Designing a minibinder against erythropoietin

An exposed phenylalanine stands out at this site on erythropoietin, the hormone that drives red blood cell production. It sits on a short helix, between a loop and a helical face rich in arginine and lysine. The binder is a 65-residue miniprotein with three helices. All structures and binding effects here come from computation, not experiment.

Target: MGVRVLGTPARLICDSRVLERYILEAKEAENVTMGCADGCSLSENITVPDTKVNFYAWRRKEVGQQAVEVWQGLALLSEAILQSQALLANSSQPSDTLRLHVDKAVSGLRSLTSLLRAMGVQREAVLPPDAASAAPLRTFTVDTLCKLFRIYSNFLRGKLKLYTGEACRRGDR

Starting binder: NNEEELSEEERRIRRELVRFVKDMMRDIRADRRARGASSVSREDVIEELFEFFDDDELREVLRDL

Predicted starting complex, target first:
């Protein structure tokens, strides 16, 4: 059973090696795209989530609100990476290396989504109707694959790692 | 609770932040060395940390590191 989870045990994301492998894949993609002198330009701007964390505000949020932010970030990144995949498929100068790294990121985001669903994050993301603090994540745009992979890497190393670490401590129940 | 003393909860949150930042700084240095950097300046590491966190919290933590 490699780092990818089939059949969905609830606690597999809590093995630190699982998330670390996705982080390493994201950093490798970032490093490879750094070597593009023009930054591996995209033909369209791609919308990405703001991945910065205010740590004190984060720690005071209710678990449901944290889960909403994680799901929103995953959804926005999944859409962004799929858009980049489509743009590369339509490129007049295809690159097998760039396509490989984008395909890995698509697969990684799918696997991370499944792991978090097995952990119950989707059920935690349901907020009461009067929870005004469930504001949408802020977004901005990127125009290179390097910037896109940097945002993906930063999400995994930051907010996702923070959330899963706390959720795994609670998950003994 | 006064502004000069942290509550027990705030002290716990600060310790968690310090621990997370120390781990992240270690990982950033290791990654940069793996990519061939012969030395990794504190300023480079700090620049990367500001991609993850709000400036106010990170500045406070970094004074102690």
């Amino acid at each position: 059973m490699g780092v990818r989870v089939l059949g969905t045990p609830a606690r597999l994301i809590c093995d630190s090696r699982v998330l670390e492998r996705y982080i390493l894949e994201a950093k490798e993609a970032e490093n490879v795209t750094m070597g593009c002198a023009d930054g591996c330009s995209l033909s369209e701007n791609i919308t990405v989530p703001d991945t910065k964390v205010n740590f004190y505000a984060w720690r005071r949020k209710e678990v449901g609100q944290q889960a909403v932010e994680v799901w929103q970030g995953l959804a926005l990144l999944s859409e962004a990476i799929l858009q980049s995949q489509a743009l590369l498929a339509n490129s007049s100068q295809p690159s097998d290396t760039l396509r490989l790294h984008v395909d890995k990121a698509v697969s990684g985001l799918r696997s991370l989504t499944s792991l978090l669903r097995a952990m119950g994050v989707q059920r935690e993301a349901v907020l009461p109707p009067d929870a005004a603090s469930a504001a949408p994540l802020r977004t901005f745009t990127v125009d290179t694959l390097c910037k896109l992979f940097r945002i993906y890497s930063n999400f995994l190393r930051g907010k996702l790692k923070l959330y899963t670490g706390e959720a795994c401590r609670r998950g003994d129940r | 609770n006064n502004e000069e003393e942290l509550s027990e909860e705030e002290r716990r949150i600060r310790r968690e932040l310090v621990r997370f930042v120390k781990d992240m700084m270690r990982d950033i240095r290791a990654d940069r060395r793996a990519r061939g950097a012969s030395s990794v300046s504190r300023e480079d590491v700090i620049e990367e940390l500001f991609e993850f966190f709000d400036d106010d919290e990170l500045r406070e933590v970094l004074r102690d590191l």

That phenylalanine is target F55. In the starting model, I13, E16 and L17 of the binder's first helix rest against it. Binder residues 50 to 54, running from the second helix into a loop, lie along the target loop at K52 to N54, while binder acids pair with target K27, R59, R150 and R157. Each design makes several swaps in the current lead, initially the starting binder, and is compared with it.

1. If the binder undergoes F52W + F53W + D54S, its complex with the target is predicted to form far less readily. Binder W52 keeps the backbone hydrogen bond to target V53 but loses contact with target G158, and the serine gives up packing on target N54. Binder E51 also loses its hydrogen bond to target N154. Tryptophan may be too bulky here, although the serine could share the blame.

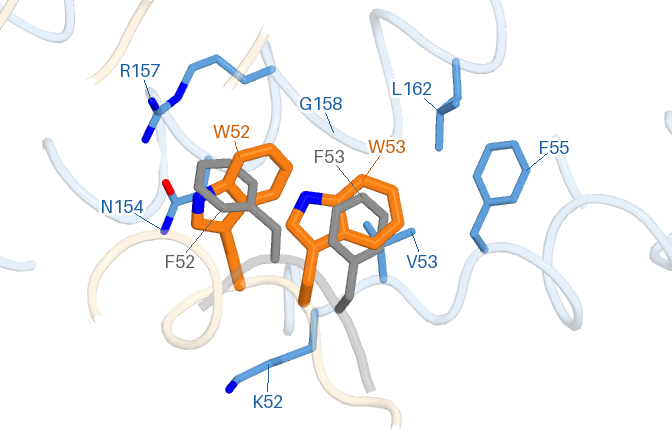
Binder swaps F52W and F53W near target V53, F55, N154 and G158, with old side chains gray, new ones orange and target residues blue. These views use one predicted model apiece and draw its polar contacts as dashes; the text follows the consensus of the predictions, so the two can differ.

2. For the binder carrying I13L + F53Y + E57A, predicted association is strongly disfavored relative to the current lead. In the first helix, isoleucine reaches target F55, Y56 and R59, whereas leucine reaches only Y56. The new tyrosine leaves target F55 for G158, and alanine cannot hydrogen bond to target N54. Poorer coverage of the exposed phenylalanine is a plausible cost.

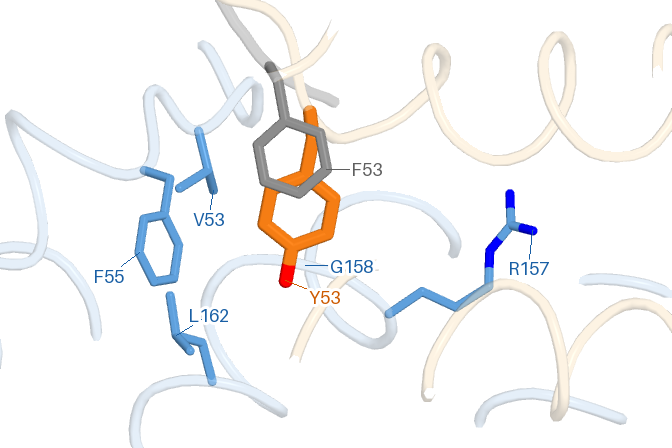
Binder F53Y beside target V53, F55 and G158.

3. For F20Y + R35M + F52E + E57K, the model expects binding to fall. Binder E52 forms a salt bridge with target R157 but no longer touches G158. The methionine and lysine drop hydrogen bonds to target N31 and N54, respectively, and binder E51 loses its links to target R150 and N154. The new charge pair apparently cannot cover these losses.

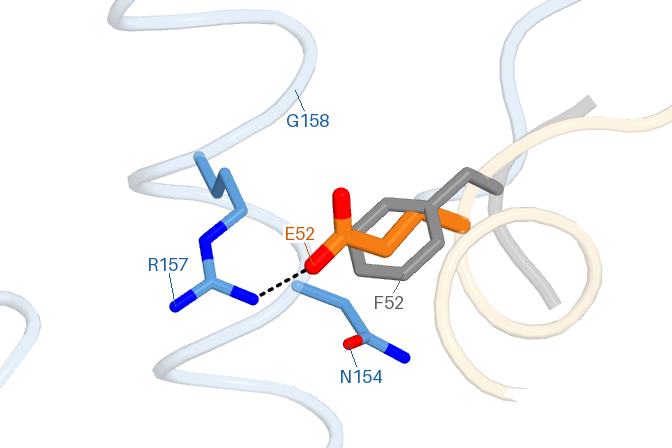
Binder F52E with target N154, R157 and G158.

4. My read on L17I + D31K + F53V + D54W is a large predicted loss in affinity. The model cannot place this binder reliably, so only the old contacts offer clues. Binder D31 pairs with target K27, which a lysine would repel, and binder L17 and F53 both help cover target F55.

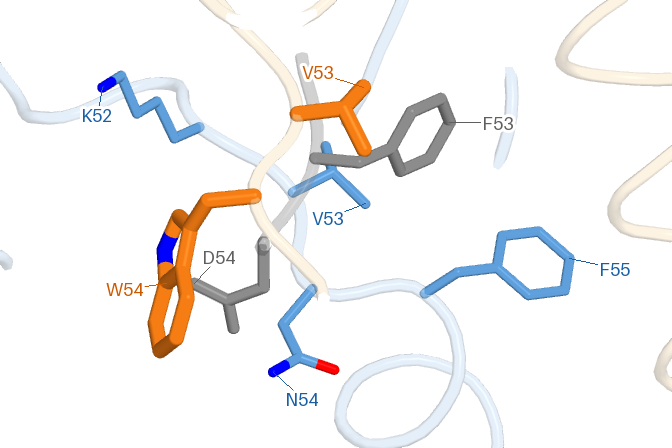
Binder D54W and F53V along target K52 to F55.

5. With R14K + D27V + I28A, the complex is expected to form much less readily. All three original first-helix residues only graze the target. The lysine still brushes target Y56, while the valine and alanine make no lasting contact. Farther away, binder F53 comes off target V53 and F55. The local contacts do little to explain so large a drop.

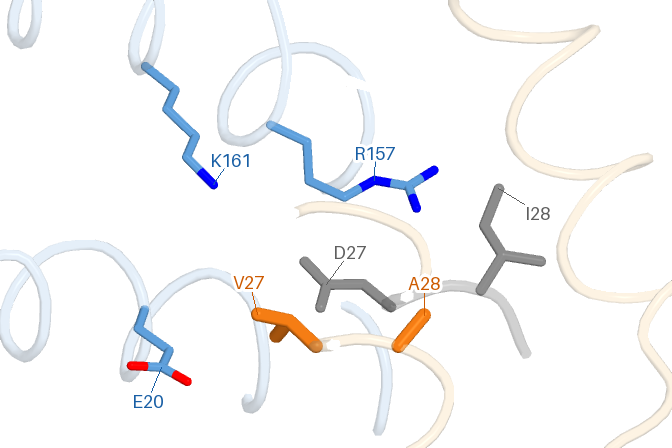
Binder D27V and I28A near target E20, R157 and K161.

6. With R14K + D27S + R35M + F53G, modelled association is on par with the current lead, which stays in place. Glycine gives up the ring's packing on target V53 and F55, and methionine trades target N31 for K27 and E28. However, binder S27 hydrogen bonds to target E20 and R157, binder D31 pairs with that arginine, and binder F20 reaches target F55. These gains may offset the missing ring.

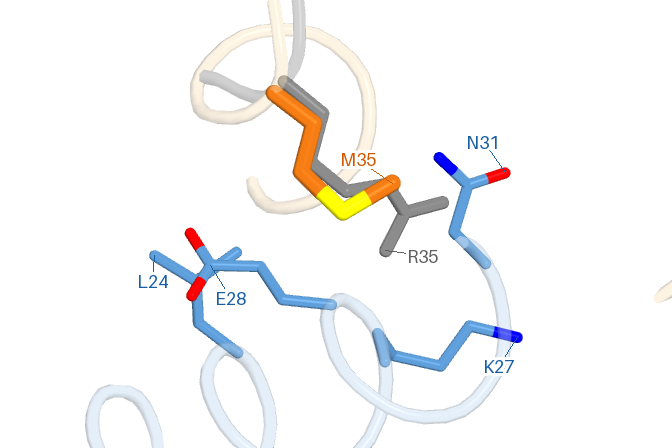
Binder R35M near target K27, E28 and N31, with the old binder laid onto the new pose.

7. For R35Q + F50R + F52Y + D54T, the model expects binding to rise. Binder Y52 keeps the phenylalanine's backbone bond and packing, and adds hydrogen bonds to target N154 and R157. Binder Q35 and R50 preserve the bonds to target N31 and the K52 contact, respectively, while the threonine only skims target N54. A hydroxyl-bearing ring suits this polar patch and is the likeliest contributor, though no design isolates it. All four swaps carry forward into the new lead.

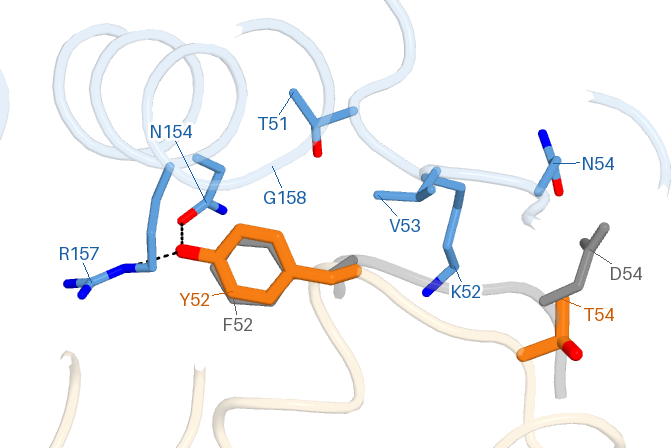
Binder F52Y and D54T with target V53, N54, N154 and R157.

8. I read D31N + E51Y + E57D + E60T as a steep loss in predicted affinity. Neutral binder N31 loses the salt bridge to target R157, as does binder E48, and binder Y51 bonds to target R150 instead of N154. In the third helix, the aspartate adds packing on target N54 and F55, and the threonine keeps the contacts with target Y56. The trouble probably lies in removing acids from a basic face.

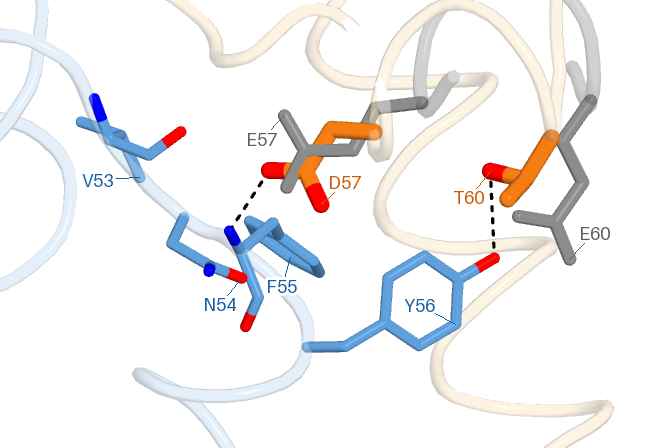
Binder E57D and E60T beside target N54, F55 and Y56.

9. If the binder takes L17Y + F20D + M24E + F53E, the complex should form far less readily, according to the model. The binder docks differently, with all four new side chains contacting target K52. The old packing on target F55, Y56, R157 and L162 disappears from these positions. Acids seem to be poor substitutes for the nonpolar side chains that hold the original arrangement.

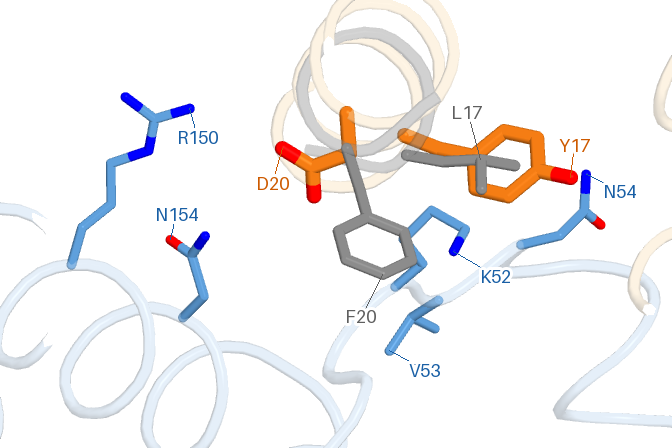
Binder F20D and L17Y near target K52, V53 and N54, with the old binder laid onto the new pose.

10. For the binder carrying E16D + I28K + R50H + Y52E, computed association is heavily disfavored. No dependable docking emerges. The swaps remove the ring lying on target N154, R157 and G158, put a positive charge where isoleucine touches R157, and shorten the acid that reaches target R59. Any of these could matter.

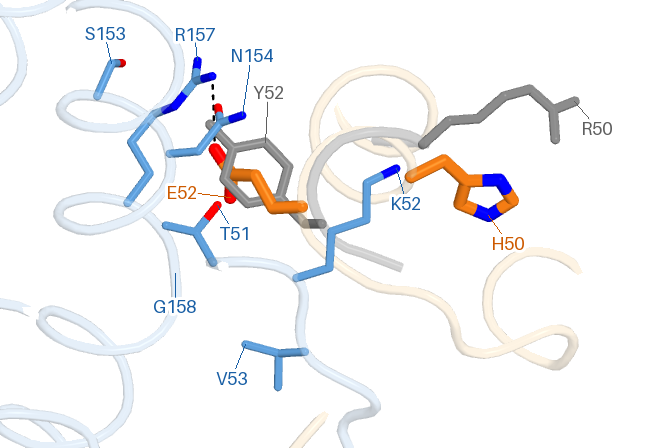
Binder Y52E and R50H near target K52, N154 and R157.

11. For I13M + E48L + R50A, the model expects binding to fall sharply. Methionine misses target F55, and leucine cannot replace the glutamate's salt bridges to target K27 and R157. Binder A50 still hydrogen bonds to target K52, because that bond uses the binder's backbone. The first two swaps are therefore the more obvious suspects.

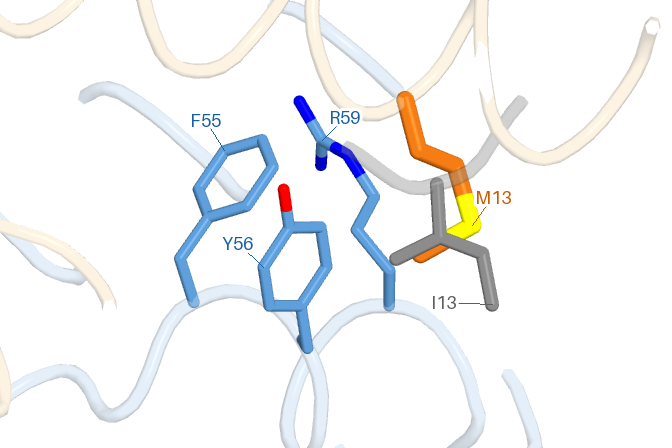
Binder I13M against target F55, Y56 and R59.

12. My read on F20A + D27W + D31R + F53V is a large drop in modelled affinity. The binder shifts on the target. Alanine cannot fill the phenylalanine's place against target L162, and tryptophan forfeits a salt bridge to target K161. Binder R31 finds target E30 but sits near the like-charged R150. Lost bulk and reversed charge may both contribute to the shift.

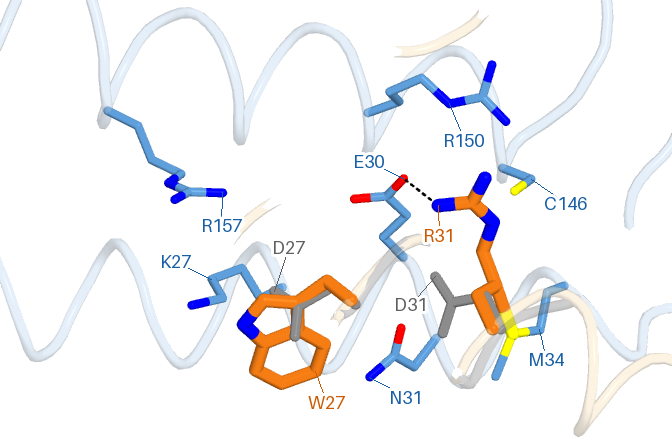
Binder D31R and D27W near target K27, E30, N31 and R150, with the old binder laid onto the new pose.

13. If the binder undergoes M24L + E57D + E60Q, the complex is predicted to form more readily. Leucine keeps the methionine's contact with target R157, and glutamine stays on target Y56 without the old hydrogen bond. The shorter binder D57 retains its bond to the backbone of target F55 and adds packing on N54 and F55. Binder D31 also regains target K27. E57D makes the same contacts in design 8, so it may help, but it cannot ensure a gain. These three swaps join the current lead.

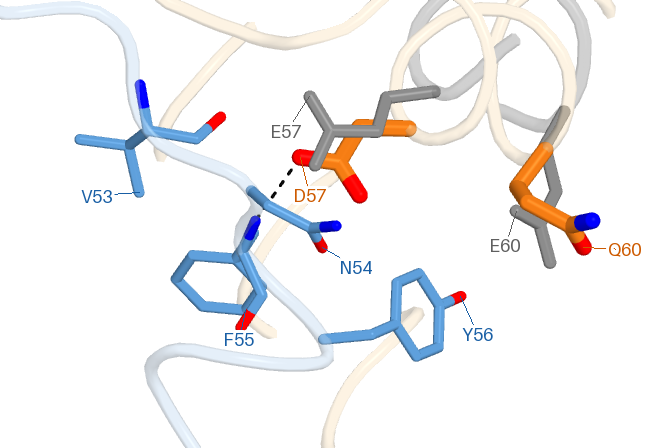
Binder E57D and E60Q with target N54, F55 and Y56.

14. With F20Y + D31E + R50Q, predicted association is disfavored relative to the current lead. Binder E31 keeps the salt bridges to target K27 and R157, and binder Q50 keeps its backbone bond. The tyrosine hydrogen bonds to the backbone of target R157 but leaves K161, while binder F53 slips off target L162. The added hydroxyl may disturb nonpolar packing here.

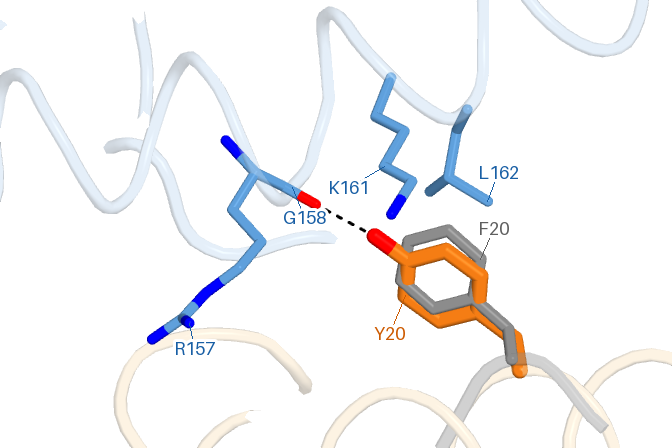
Binder F20Y beside target R157, K161 and L162.

15. For E48A + E51N + Y52F + F53L, the model expects binding to fall. Removing the two acids removes their salt bridges to target R150 and R157. Binder F52 lacks the tyrosine's hydrogen bonds to target N154 and R157, and the leucine holds target V53 but not F55 or L162. Every swap sheds something, so the cost cannot be assigned to one.

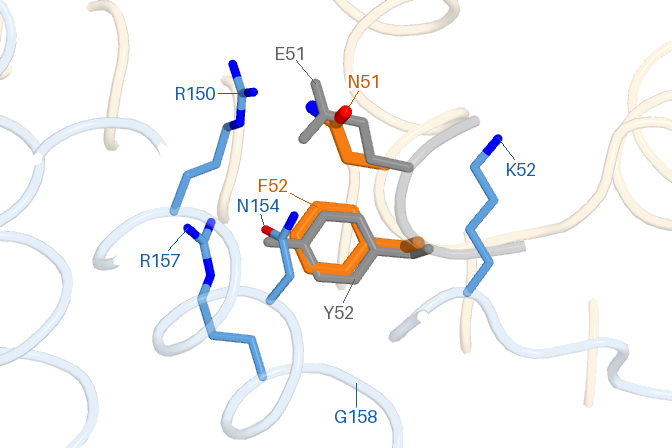
Binder Y52F and E51N near target R150, N154 and R157.

16. I read E51L + Y52Q + F53K as a major loss in predicted affinity. The model finds no convincing placement. The stretch that lies against the target loop loses both its rings and the acid facing target R150. Lysine is also probably ill suited to a position among target V53, F55 and L162.

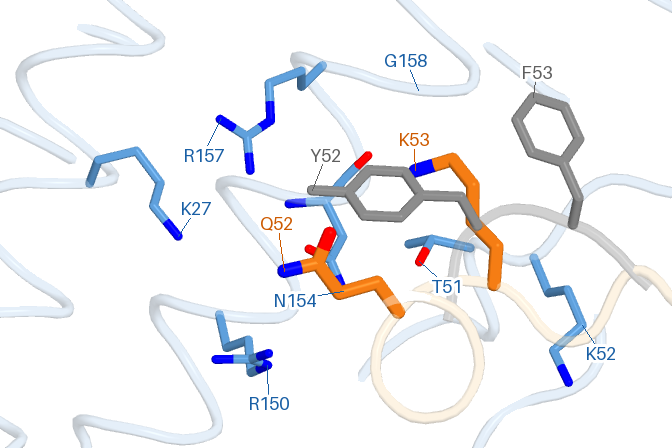
Binder Y52Q and F53K near target K52, N154 and R157, with the variant laid onto the earlier design's pose.

17. With E10I + I13V + F20Y + Q60F, the complex is expected to form less readily. Binder I10 exchanges a salt bridge with target R60 for packing on Y56, the smaller valine no longer reaches target R59, and binder F60 makes no stable contact. Binder Y20 again trades target K161 for a backbone hydrogen bond. Extra hydrophobicity seems of little use when it displaces charge pairing or misses the target.

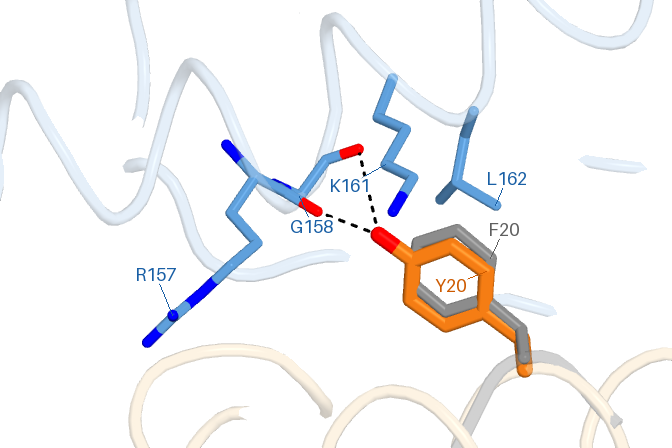
Binder F20Y with target R157, G158, K161 and L162.

18. For the binder carrying E16A + D27E + E51W + Y52Q, modelled association is strongly disfavored. Alanine and tryptophan give up salt bridges to target R59 and R150, respectively, although binder E27 gains one with target K161. Binder Q52 hydrogen bonds to target N154 and G158 but no longer lies against R157. This suggests that hydrogen bonding may not replace a ring's broad contact.

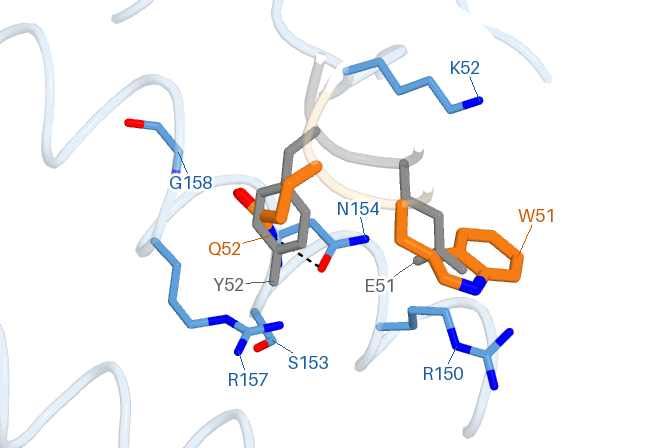
Binder Y52Q and E51W near target R150, N154, R157 and G158.

19. For I13L + E16R + F53Y, the model expects binding to fall steeply. Binder R16 pairs with target E166 but brings a positive charge close to target R59 and R169. Leucine loses target Y56, and tyrosine keeps target F55 while losing V53 and L162. Repulsion and looser packing probably combine.

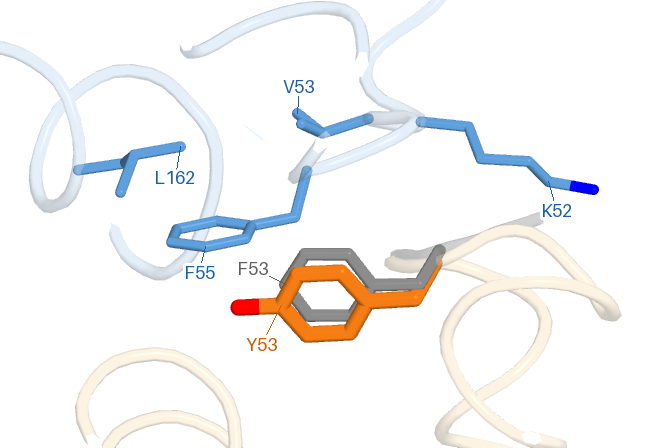
Binder F53Y beside target V53, F55 and L162.

The best design overall is design 13, which carries M24L + R35Q + F50R + F52Y + D54T + E57D + E60Q. It is predicted to bind better than the starting binder, and its interface is modelled with confidence.

Final binder: NNEEELSEEERRIRRELVRFVKDLMRDIRADRRAQGASSVSREDVIEELREYFTDDDLRQVLRDL

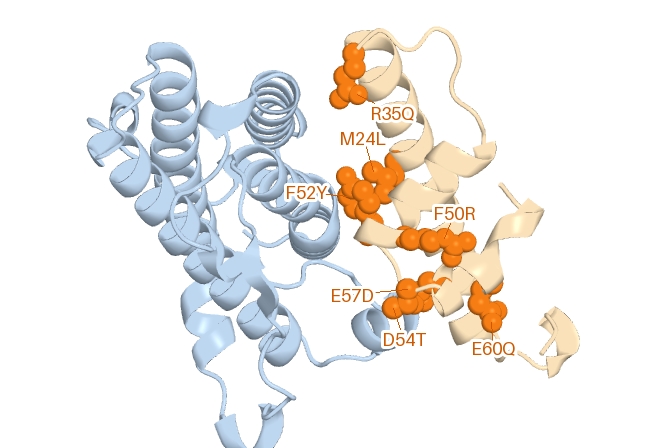
The final complex, with the target pale blue, the binder pale orange and side chains that differ from the start as orange spheres.

What the predictions favor for this target begins with nonpolar cover for target F55 and L162. Binder I13, L17, F20 and F53 supply it, and even close relatives at these positions appear only in designs predicted to bind less well. The ring at binder position 53 is not indispensable, since glycine is tolerated alongside other changes.

At the target loop, the predictions favor backbone hydrogen bonds from binder positions 50, 52 and 54. Position 52 does best with tyrosine, which both packs on and hydrogen bonds to target N154 and R157. Binder L24 also rests on that arginine, Q35 bonds to target N31, and D57 and Q60 fit against target N54 to Y56.

Around these contacts, the target's basic residues call for acids: binder E10 for target R60, E16 for R59, D31 for K27 and R157, and E48 and E51 for R150. The predictions argue against neutralizing or reversing those charges, putting charge into the nonpolar patch, or replacing binder Y52. Because the swaps are always tested in groups, each preference remains an inference.